Student: The target is a MOSC domain-containing protein from Clostridium.

Its sequence is: MGAVVRELYVFRQRGQPGEAVESAWFRRGIGMEGDRHAAGGERQTSLLAGETRDWMEKQTEPGLCFRRYKANLITEGIDTTQLNTGDLLAAGGAVFRVSGYGKKCFPECIYHEKGVFCRLSAGAIFLEVIRDGYVSVSDEIMKLNKKEEL

The starting minibinder is: NNLRRKRRVLDDMIAYGRRLVERYIDSPREREILRDNLAQIHRVVRRWIRRMNARQHDEYMEELLGFILWMIFLGGDF

Computed backbone of the complex, before any changes:
């Protein structure tokens, strides 16, 4: 089964909820057009595995980040635990490079205190856009396989 | 003796955070989230401070205040 872009969100202003969109232009080296984080750098674009969001929503006692974590792309079928910095993802006309994992864990969080694994720590990643393109809801998203270069 | 003081300082800090949320956060949803986060921080940290000496406690309270302020006013970033 192929992986897909489940949802897209643009965040226009700090402190405001994201706006769900059907498609968006991603600009090489900058990020999602219209998004406040689209200023280049390692955090220019964000992805949250939809399975991780689903898991977070089922927890009776949420962690400190669960209801405030924001992401431009929500995916279905991407296993973010198998991604490493430098890996490439293609979606629609755009190509992204994984630049890092999500926010660091805070010791004041109940998940840290109880020693319980928090799936957000591996379910959220940052991306850099390396090829311009439109991405739409339901577009396939896939990891590009570098083994073909060997 | 030291535990009662440490708890009072923590309780006052959390109460201060709650006042900031009610005064400056307009979104009902964001207020609910921040209230819950402050309550979680309170429960977790209240257990920790039992093990801290006075110096550790004072240093941590400064860090905790910074974290609370960041969470309330600046925690909308990724």
């Amino acid at each position: 089964m192929g992986a897909v872009v489940r949802e897209l969100y643009v965040f226009r202003q700090r402190g405001q909820p994201g706006e769900a969109v059907e498609s968006a232009w991603f600009r090489r080296g900058i990020g999602m057009e219209g998004d406040r984080h689209a200023a280049g750098g390692e955090r220019q674009t964000s992805l949250l595995a939809g399975e991780t969001r689903d898991w977070m929503e089922k927890q009776t006692e949420p962690g400190l980040c669960f209801r405030r974590y924001k992401a431009n792309l929500i995916t279905e079928g991407i296993d973010t635990t198998q991604l490493n910095t430098g890996d490439l993802l293609a979606a629609g006309g755009a190509v992204f490079r994984v630049s890092g994992y999500g926010k660091k864990c805070f010791p004041e969080c109940i998940y840290h205190e109880k020693g319980v694994f928090c799936r957000l720590s591996a379910g959220a990643i940052f991306l850099e856009v390396i090829r311009d393109g439109y991405v739409s809801v339901s577009d396939e998203i896939m990891k590009l396989n570098k083994k073909e270069e060997l | 003796n030291n535990l009662r003081r440490k708890r009072r300082v923590l309780d006052d800090m959390i109460a201060y955070g709650r006042r900031l949320v009610e005064r400056y956060i307009d979104s009902p949803r964001e207020r609910e989230i921040l209230r819950d986060n402050l309550a979680q921080i309170h429960r977790v940290v209240r257990r920790w401070i039992r093990r801290m000496n006075a110096r550790q406690h004072d240093e941590y309270m400064e860090e905790l205040l910074g974290f609370i302020l960041w969470m309330i006013f600046l925690g909308g970033d990724f």

Tutor: All the structures and binding outcomes here are computed predictions, not measurements.

Student: After the Gly76→Asp mutation in the binder's C-terminal loop, does binding go down?

Tutor: No, predicted binding goes up. Glycine offers only a backbone hydrogen bond to the target's Lys70. Aspartate keeps it, rests against target Arg14 in a salt bridge, and hydrogen-bonds to the backbone of Gly15. A negative charge seems to suit this basic patch. This variant becomes the baseline.

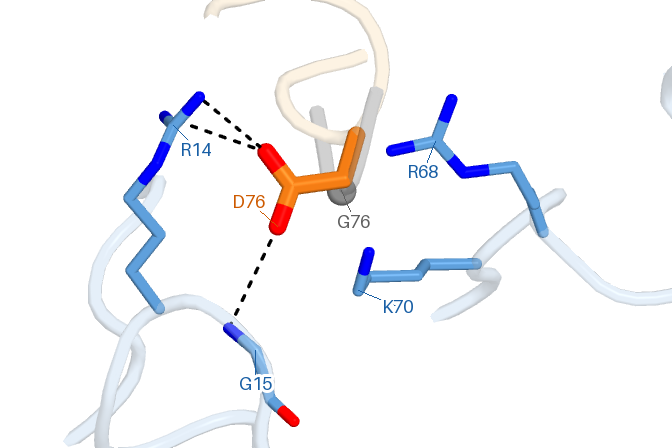
Gly76→Asp, with the old residue in gray, the new one in orange, and target Arg14, Gly15, Arg68 and Lys70 in blue. Here and below, any dashes link polar atoms that lie close in one sampled model; the text follows the consensus of the predictions, so the two can differ.

Student: True or false: Leu64→His, in the binder's third helix, would boost affinity.

Tutor: False; predicted affinity stays about level. Leucine lies against the target's Glu108, and histidine hydrogen-bonds to it instead. Elsewhere, binder Leu34 gains contact with target Arg68, while binder Phe67 loses the target's own Leu64. It looks like an even trade, and the baseline keeps leucine.

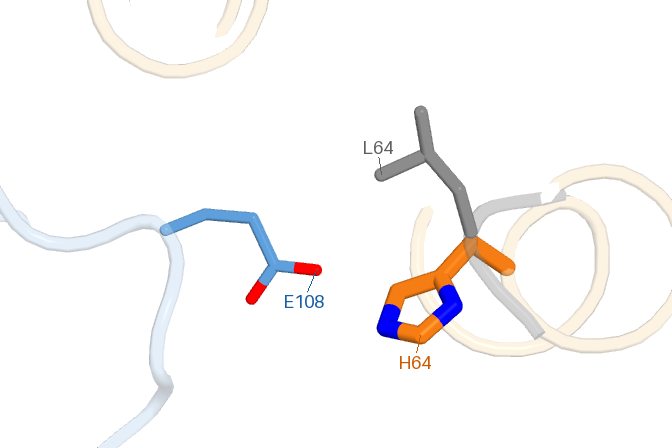
The binder's Leu64→His beside target Glu108.

Student: Tell me if Asp77→Glu, in the terminal loop, compromises binding.

Tutor: No, modelled binding is about the same. The longer acid swaps a salt bridge with target Arg36 for one with Arg14, which it also leans on, while binder Asp76 loses its hydrogen bond to target Gly15. The charge apparently just changes partners, and Asp77 stays.

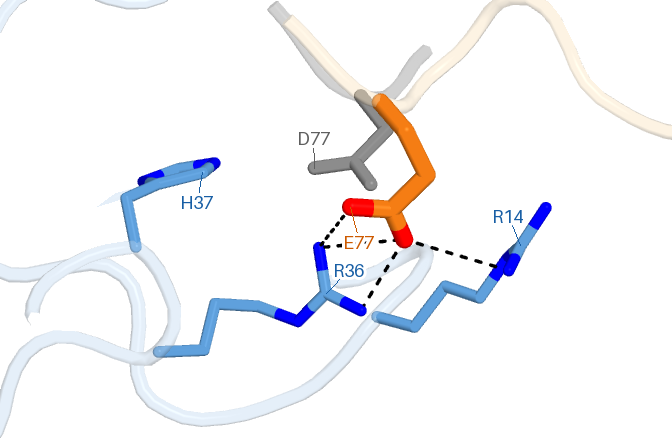
Asp77→Glu with target Arg14, Arg36 and His37.

Student: What would you expect Ile33→Leu, in the second helix, to do to binding strength, if anything?

Tutor: It is predicted to weaken it greatly. Either side chain sits against the target's Arg67 and Arg68. However, binder Glu30 loses its salt bridge to Arg68 and binder Phe78 leaves target Tyr69, although Asp76 gains a bridge to target Lys70. Leucine's different branching may unsettle the arrangement around Arg68. Isoleucine stays.

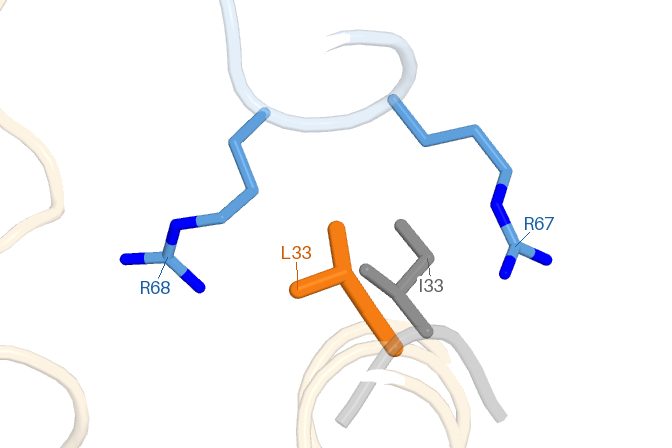
Ile33→Leu with target Arg67 and Arg68.

Student: After Glu30→Gly, in the same helix, does binding go down?

Tutor: Yes, predicted binding falls steeply. Glutamate forms a salt bridge with target Arg68, which glycine cannot do, and glycine also tends to destabilize helices. Either could matter, but the variant cannot be placed reliably on the target, so its contacts are unknown. Glu30 is retained.

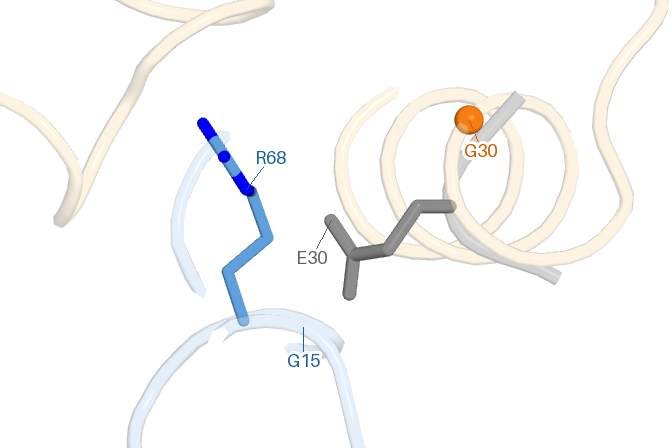
Glu30→Gly, laid onto the baseline's pose, with target Gly15 and Arg68.

Student: True or false: Arg43→Glu, in the binder's second helix, would raise affinity.

Tutor: False; computed affinity hardly moves. Arginine pairs with the target's Glu61, whereas glutamate puts a like charge beside it, and binder Phe78 loses contact with target Tyr69. Those changes sound costly, so the contacts don't explain the tolerance, though water may screen these charges. The baseline is unchanged.

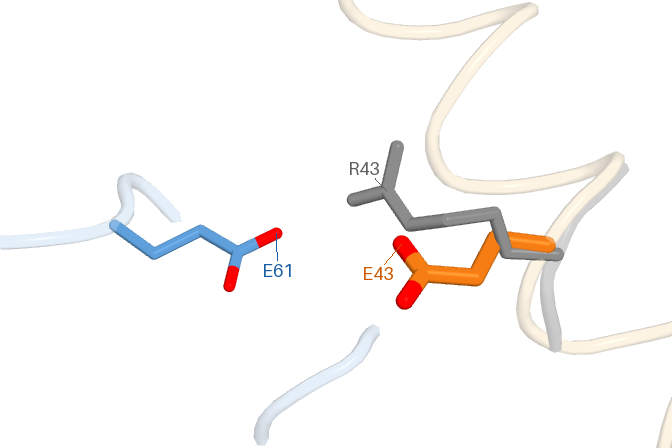
The binder's Arg43→Glu beside target Glu61.

Student: Tell me if Ile41→Leu, also in the second helix, compromises binding.

Tutor: Yes, predicted binding suffers. Isoleucine touches the target's Leu64 and Glu108, while leucine reaches only Glu108. The binder's Leu64 and Phe67 also lose Glu108, and Phe78 loses target Tyr69, although Asp77 gains a salt bridge to target Arg14. Isoleucine's shape probably supports the surrounding packing, and it stays.

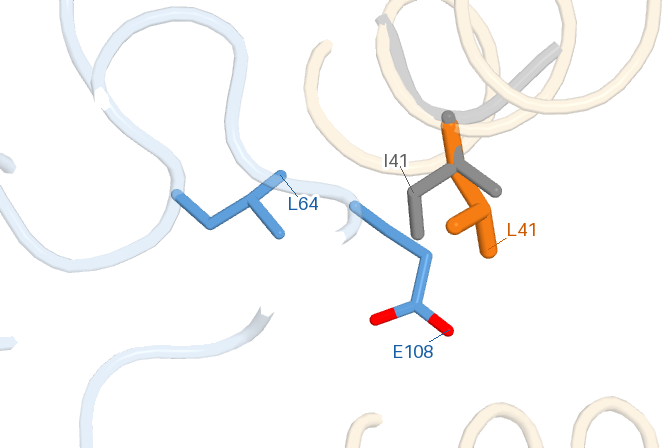
Ile41→Leu with target Leu64 and Glu108.

Student: What would you expect from Phe73→Trp in the third helix?

Tutor: Weaker binding, by the prediction. Phenylalanine's backbone hydrogen-bonds to target Arg14. Tryptophan instead bonds backbone to backbone with target Gly15 and spreads across Gly15, Gln16, Pro17, Arg68 and Lys70, while binder Leu64 loses target Glu108. The bigger ring may gain its contacts by shifting the binder's overall fit. Phe73 remains.

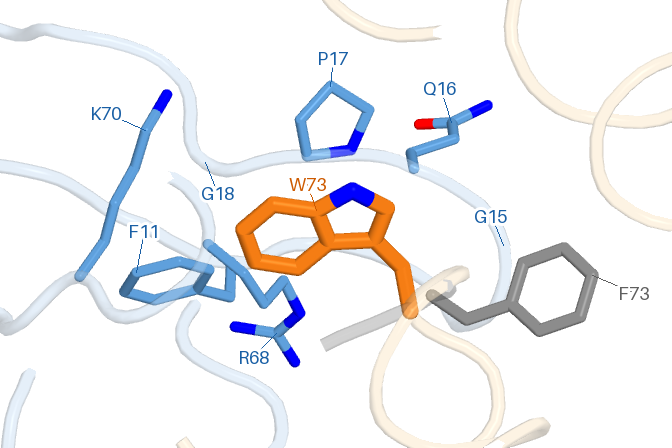
Phe73→Trp, with the old binder laid onto the new pose, near target Gly15, Gln16, Pro17, Arg68 and Lys70.

Student: Does binding drop after Val44→Ile in the second helix?

Tutor: No, it is predicted to stay about level. Valine already lies against the target's Glu108 and Glu113, and isoleucine also reaches Ile110, while binder Phe78 loses target Tyr69. There seems to be room for the extra carbon but little net reward, so valine stays.

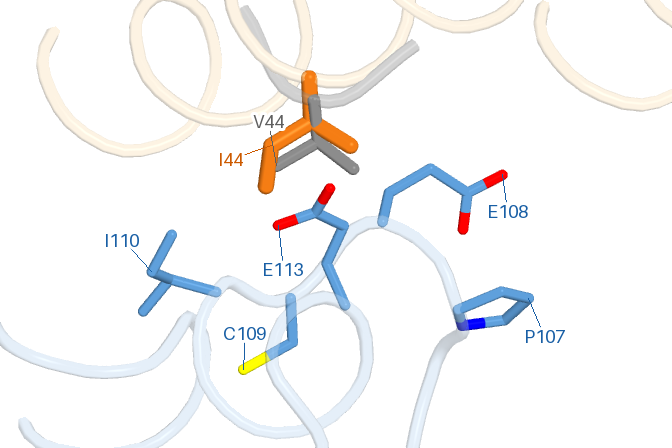
Val44→Ile with target Pro107, Glu108, Cys109, Ile110 and Glu113.

Student: True or false: Phe78→Ser, at the binder's very end, would boost affinity.

Tutor: False; predicted affinity drops sharply. The ring nestles against the target's Tyr69, Lys103 and Phe126, whereas serine only grazes the target's His37 and Arg43. Binder Asp76 also stops resting on target Arg14. A large hydrophobic side chain likely anchors this tail, and the baseline keeps it.

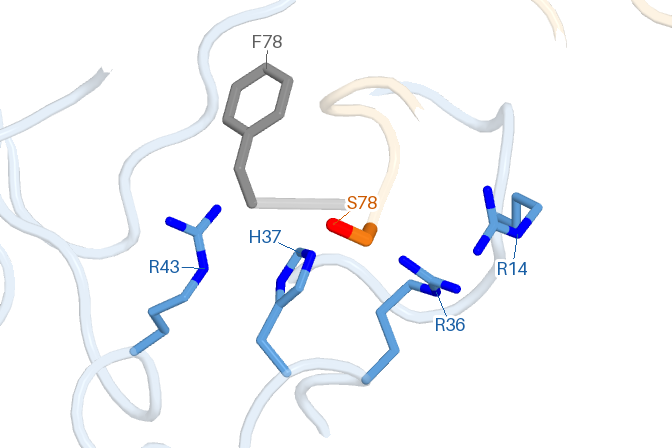
Phe78→Ser, with the old binder laid onto the new pose, near target Arg14, Arg36, His37 and Arg43.

Student: Tell me if combining Arg29→Tyr, Glu62→Ile and Asp77→Gly compromises binding.

Tutor: It doesn't; predicted binding strengthens. In the second helix, Arg29 hydrogen-bonds to the backbone of target Arg67, while tyrosine lies against Gln16 and Pro17, and aromatic rings often pair well with proline. Position 62, in the third helix, has no lasting target contact either way. In the loop, Gly77 gives up the salt bridge to target Arg36 and only brushes Arg68, Tyr69, Lys70 and Lys103, and binder Asp76 loses its bond to target Gly15. No single mutation can take the credit, and all three enter the baseline.

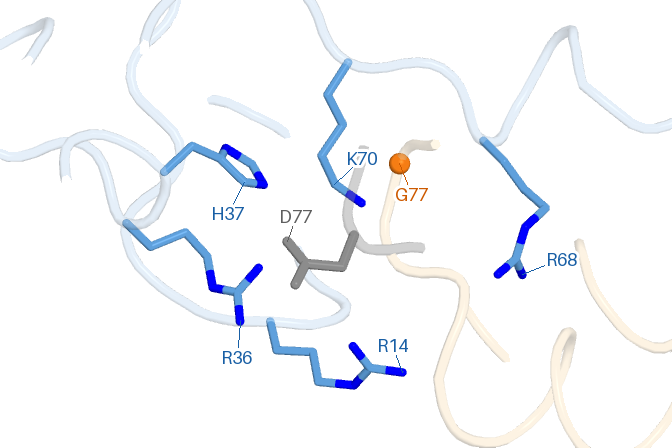
Asp77→Gly with target Arg14, Arg36, His37, Arg68 and Lys70.

Student: What would Trp48→Arg, in the second helix, do to binding strength?

Tutor: Probably little, as the prediction is about level. Tryptophan covers the target's Pro107 and Glu108. Arginine still touches Pro107, hydrogen-bonds to its backbone and forms a salt bridge with target Glu113, while binder Leu74 gains a backbone bond to target Arg14. But binder Arg47 loses its own bridge to Glu113, so one arginine may simply replace another. The baseline stands.

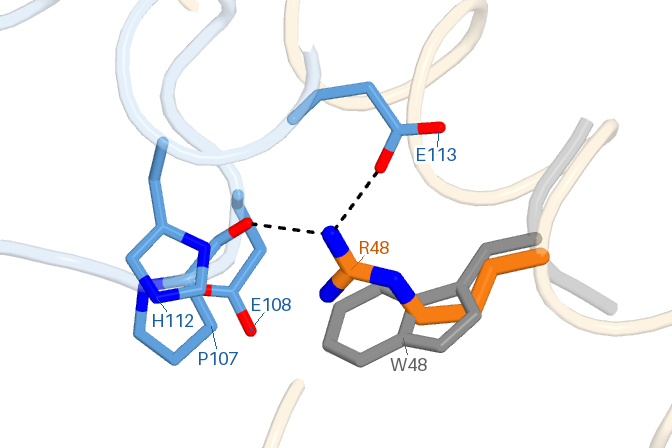
Trp48→Arg with target Pro107, Glu108, His112 and Glu113.

Student: After Leu64→Asp, Asp76→Ala and Phe78→Gln together in the binder, does binding go down?

Tutor: Yes, predicted binding goes far down. No trustworthy pose emerges, so we know only what is removed. In the baseline, Leu64 touches target Glu108, and Asp76 forms salt bridges with target Arg14, Arg36 and Lys70. Phe78 now sits against target His37 and Phe126, with a backbone bond to Lys103. An acid near Glu108, the lost charge or the lost ring could each hurt, and none is adopted.

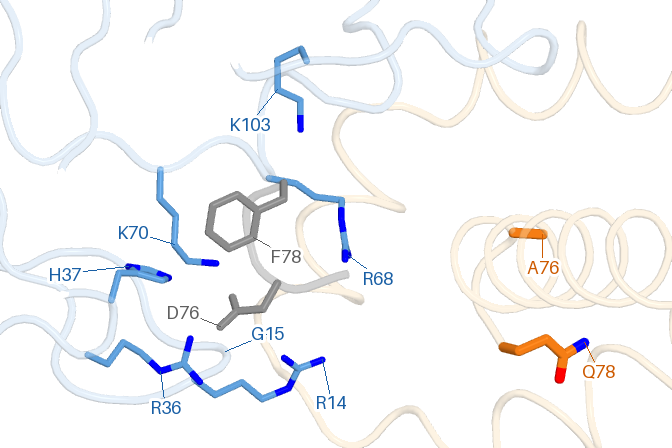
Phe78→Gln and Asp76→Ala, laid onto the baseline's pose, near target Arg14, Arg36, His37, Lys70 and Lys103.

Student: True or false: Leu34→Trp and Val44→Ile in the second helix, plus Leu74→Glu in the third, would boost affinity.

Tutor: False; computed affinity goes down. Trp34 settles against target Arg68, which leucine hardly reaches. Ile44 keeps valine's contacts with target Glu108, Ile110 and Glu113, and position 74 only skims target Arg14 either way. Binder Tyr29 loses target Gln16. Since Val44→Ile alone is neutral on an earlier baseline, the other mutations are likelier causes, but they cannot be separated. The variant is dropped.

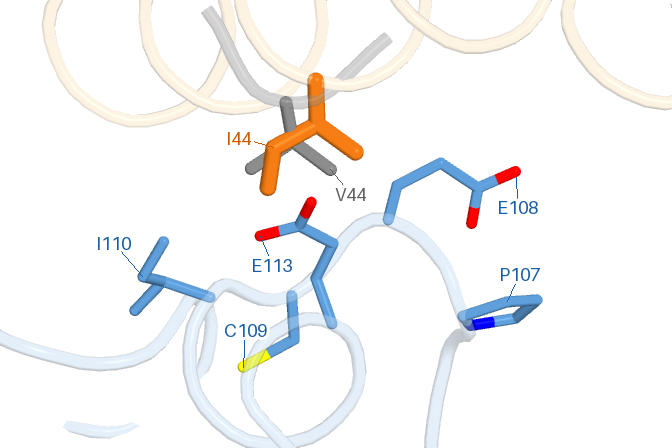
Val44→Ile beside target Pro107, Glu108, Cys109, Ile110 and Glu113.

Student: Tell me if Tyr29→Phe compromises binding.

Tutor: No, predicted binding is essentially intact. Both rings lie against the target's Gln16 and Pro17, which suggests that the hydroxyl contributes little. Tyrosine stays.

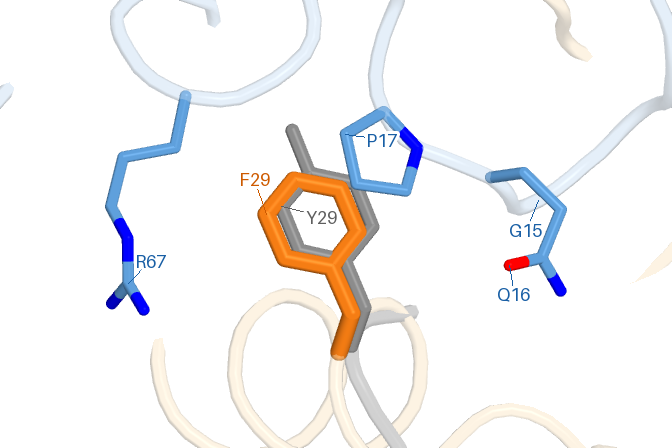
Tyr29→Phe with target Gly15, Gln16, Pro17 and Arg67.

Student: What would you expect Trp48→Met to do to binding, if anything?

Tutor: It is predicted to strengthen it. Tryptophan rests on the target's Pro107 and Glu108, while methionine scarcely reaches Pro107, so the contacts don't explain the gain. Reduced bulk may help, but flexibility alone seems insufficient, since arginine brings no benefit here. Methionine joins the baseline.

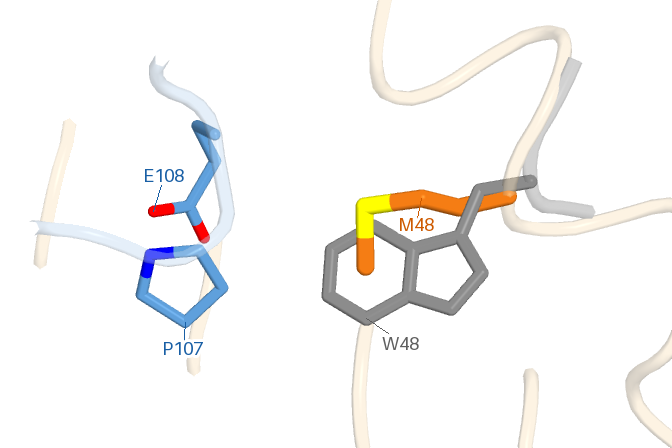
Trp48→Met with target Pro107 and Glu108.

Student: Which design comes out best overall?

Tutor: That one, carrying Arg29→Tyr, Trp48→Met, Glu62→Ile, Gly76→Asp and Asp77→Gly. Its predicted binding is far better than the starting design's, and its interface is modelled with confidence.

Its sequence is: NNLRRKRRVLDDMIAYGRRLVERYIDSPYEREILRDNLAQIHRVVRRMIRRMNARQHDEYMIELLGFILWMIFLGDGF

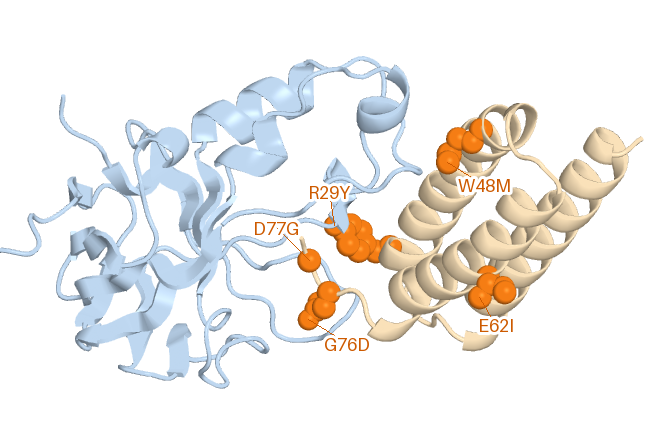
The final complex, with the target in pale blue, the binder in pale orange, and side chains that differ from the start as orange spheres.

Student: So what does this target want from a binder?

Tutor: The predictions favor acids facing its basic residues: Glu30 for target Arg68, and Asp76 for the patch around target Arg14, Arg36 and Lys70. They also favor closely fitted hydrophobic side chains: Ile33 against target Arg67 and Arg68, Ile41 against target Leu64 and Glu108, and a ring at 78, although its partners vary between models. Methionine is preferred at 48. Tyrosine or phenylalanine suits 29, though the ring's benefit is never isolated.

The binder's Glu32, Asp36, Asn37, Gln40, Tyr60, Phe67 and Trp70 also line the interface, but go untested. Positions 43, 44, 64 and 77 tolerate the single mutations tried. The predictions argue against glycine at 30, serine at 78, tryptophan at 73, and even the seemingly mild change from isoleucine to leucine at 33 or 41.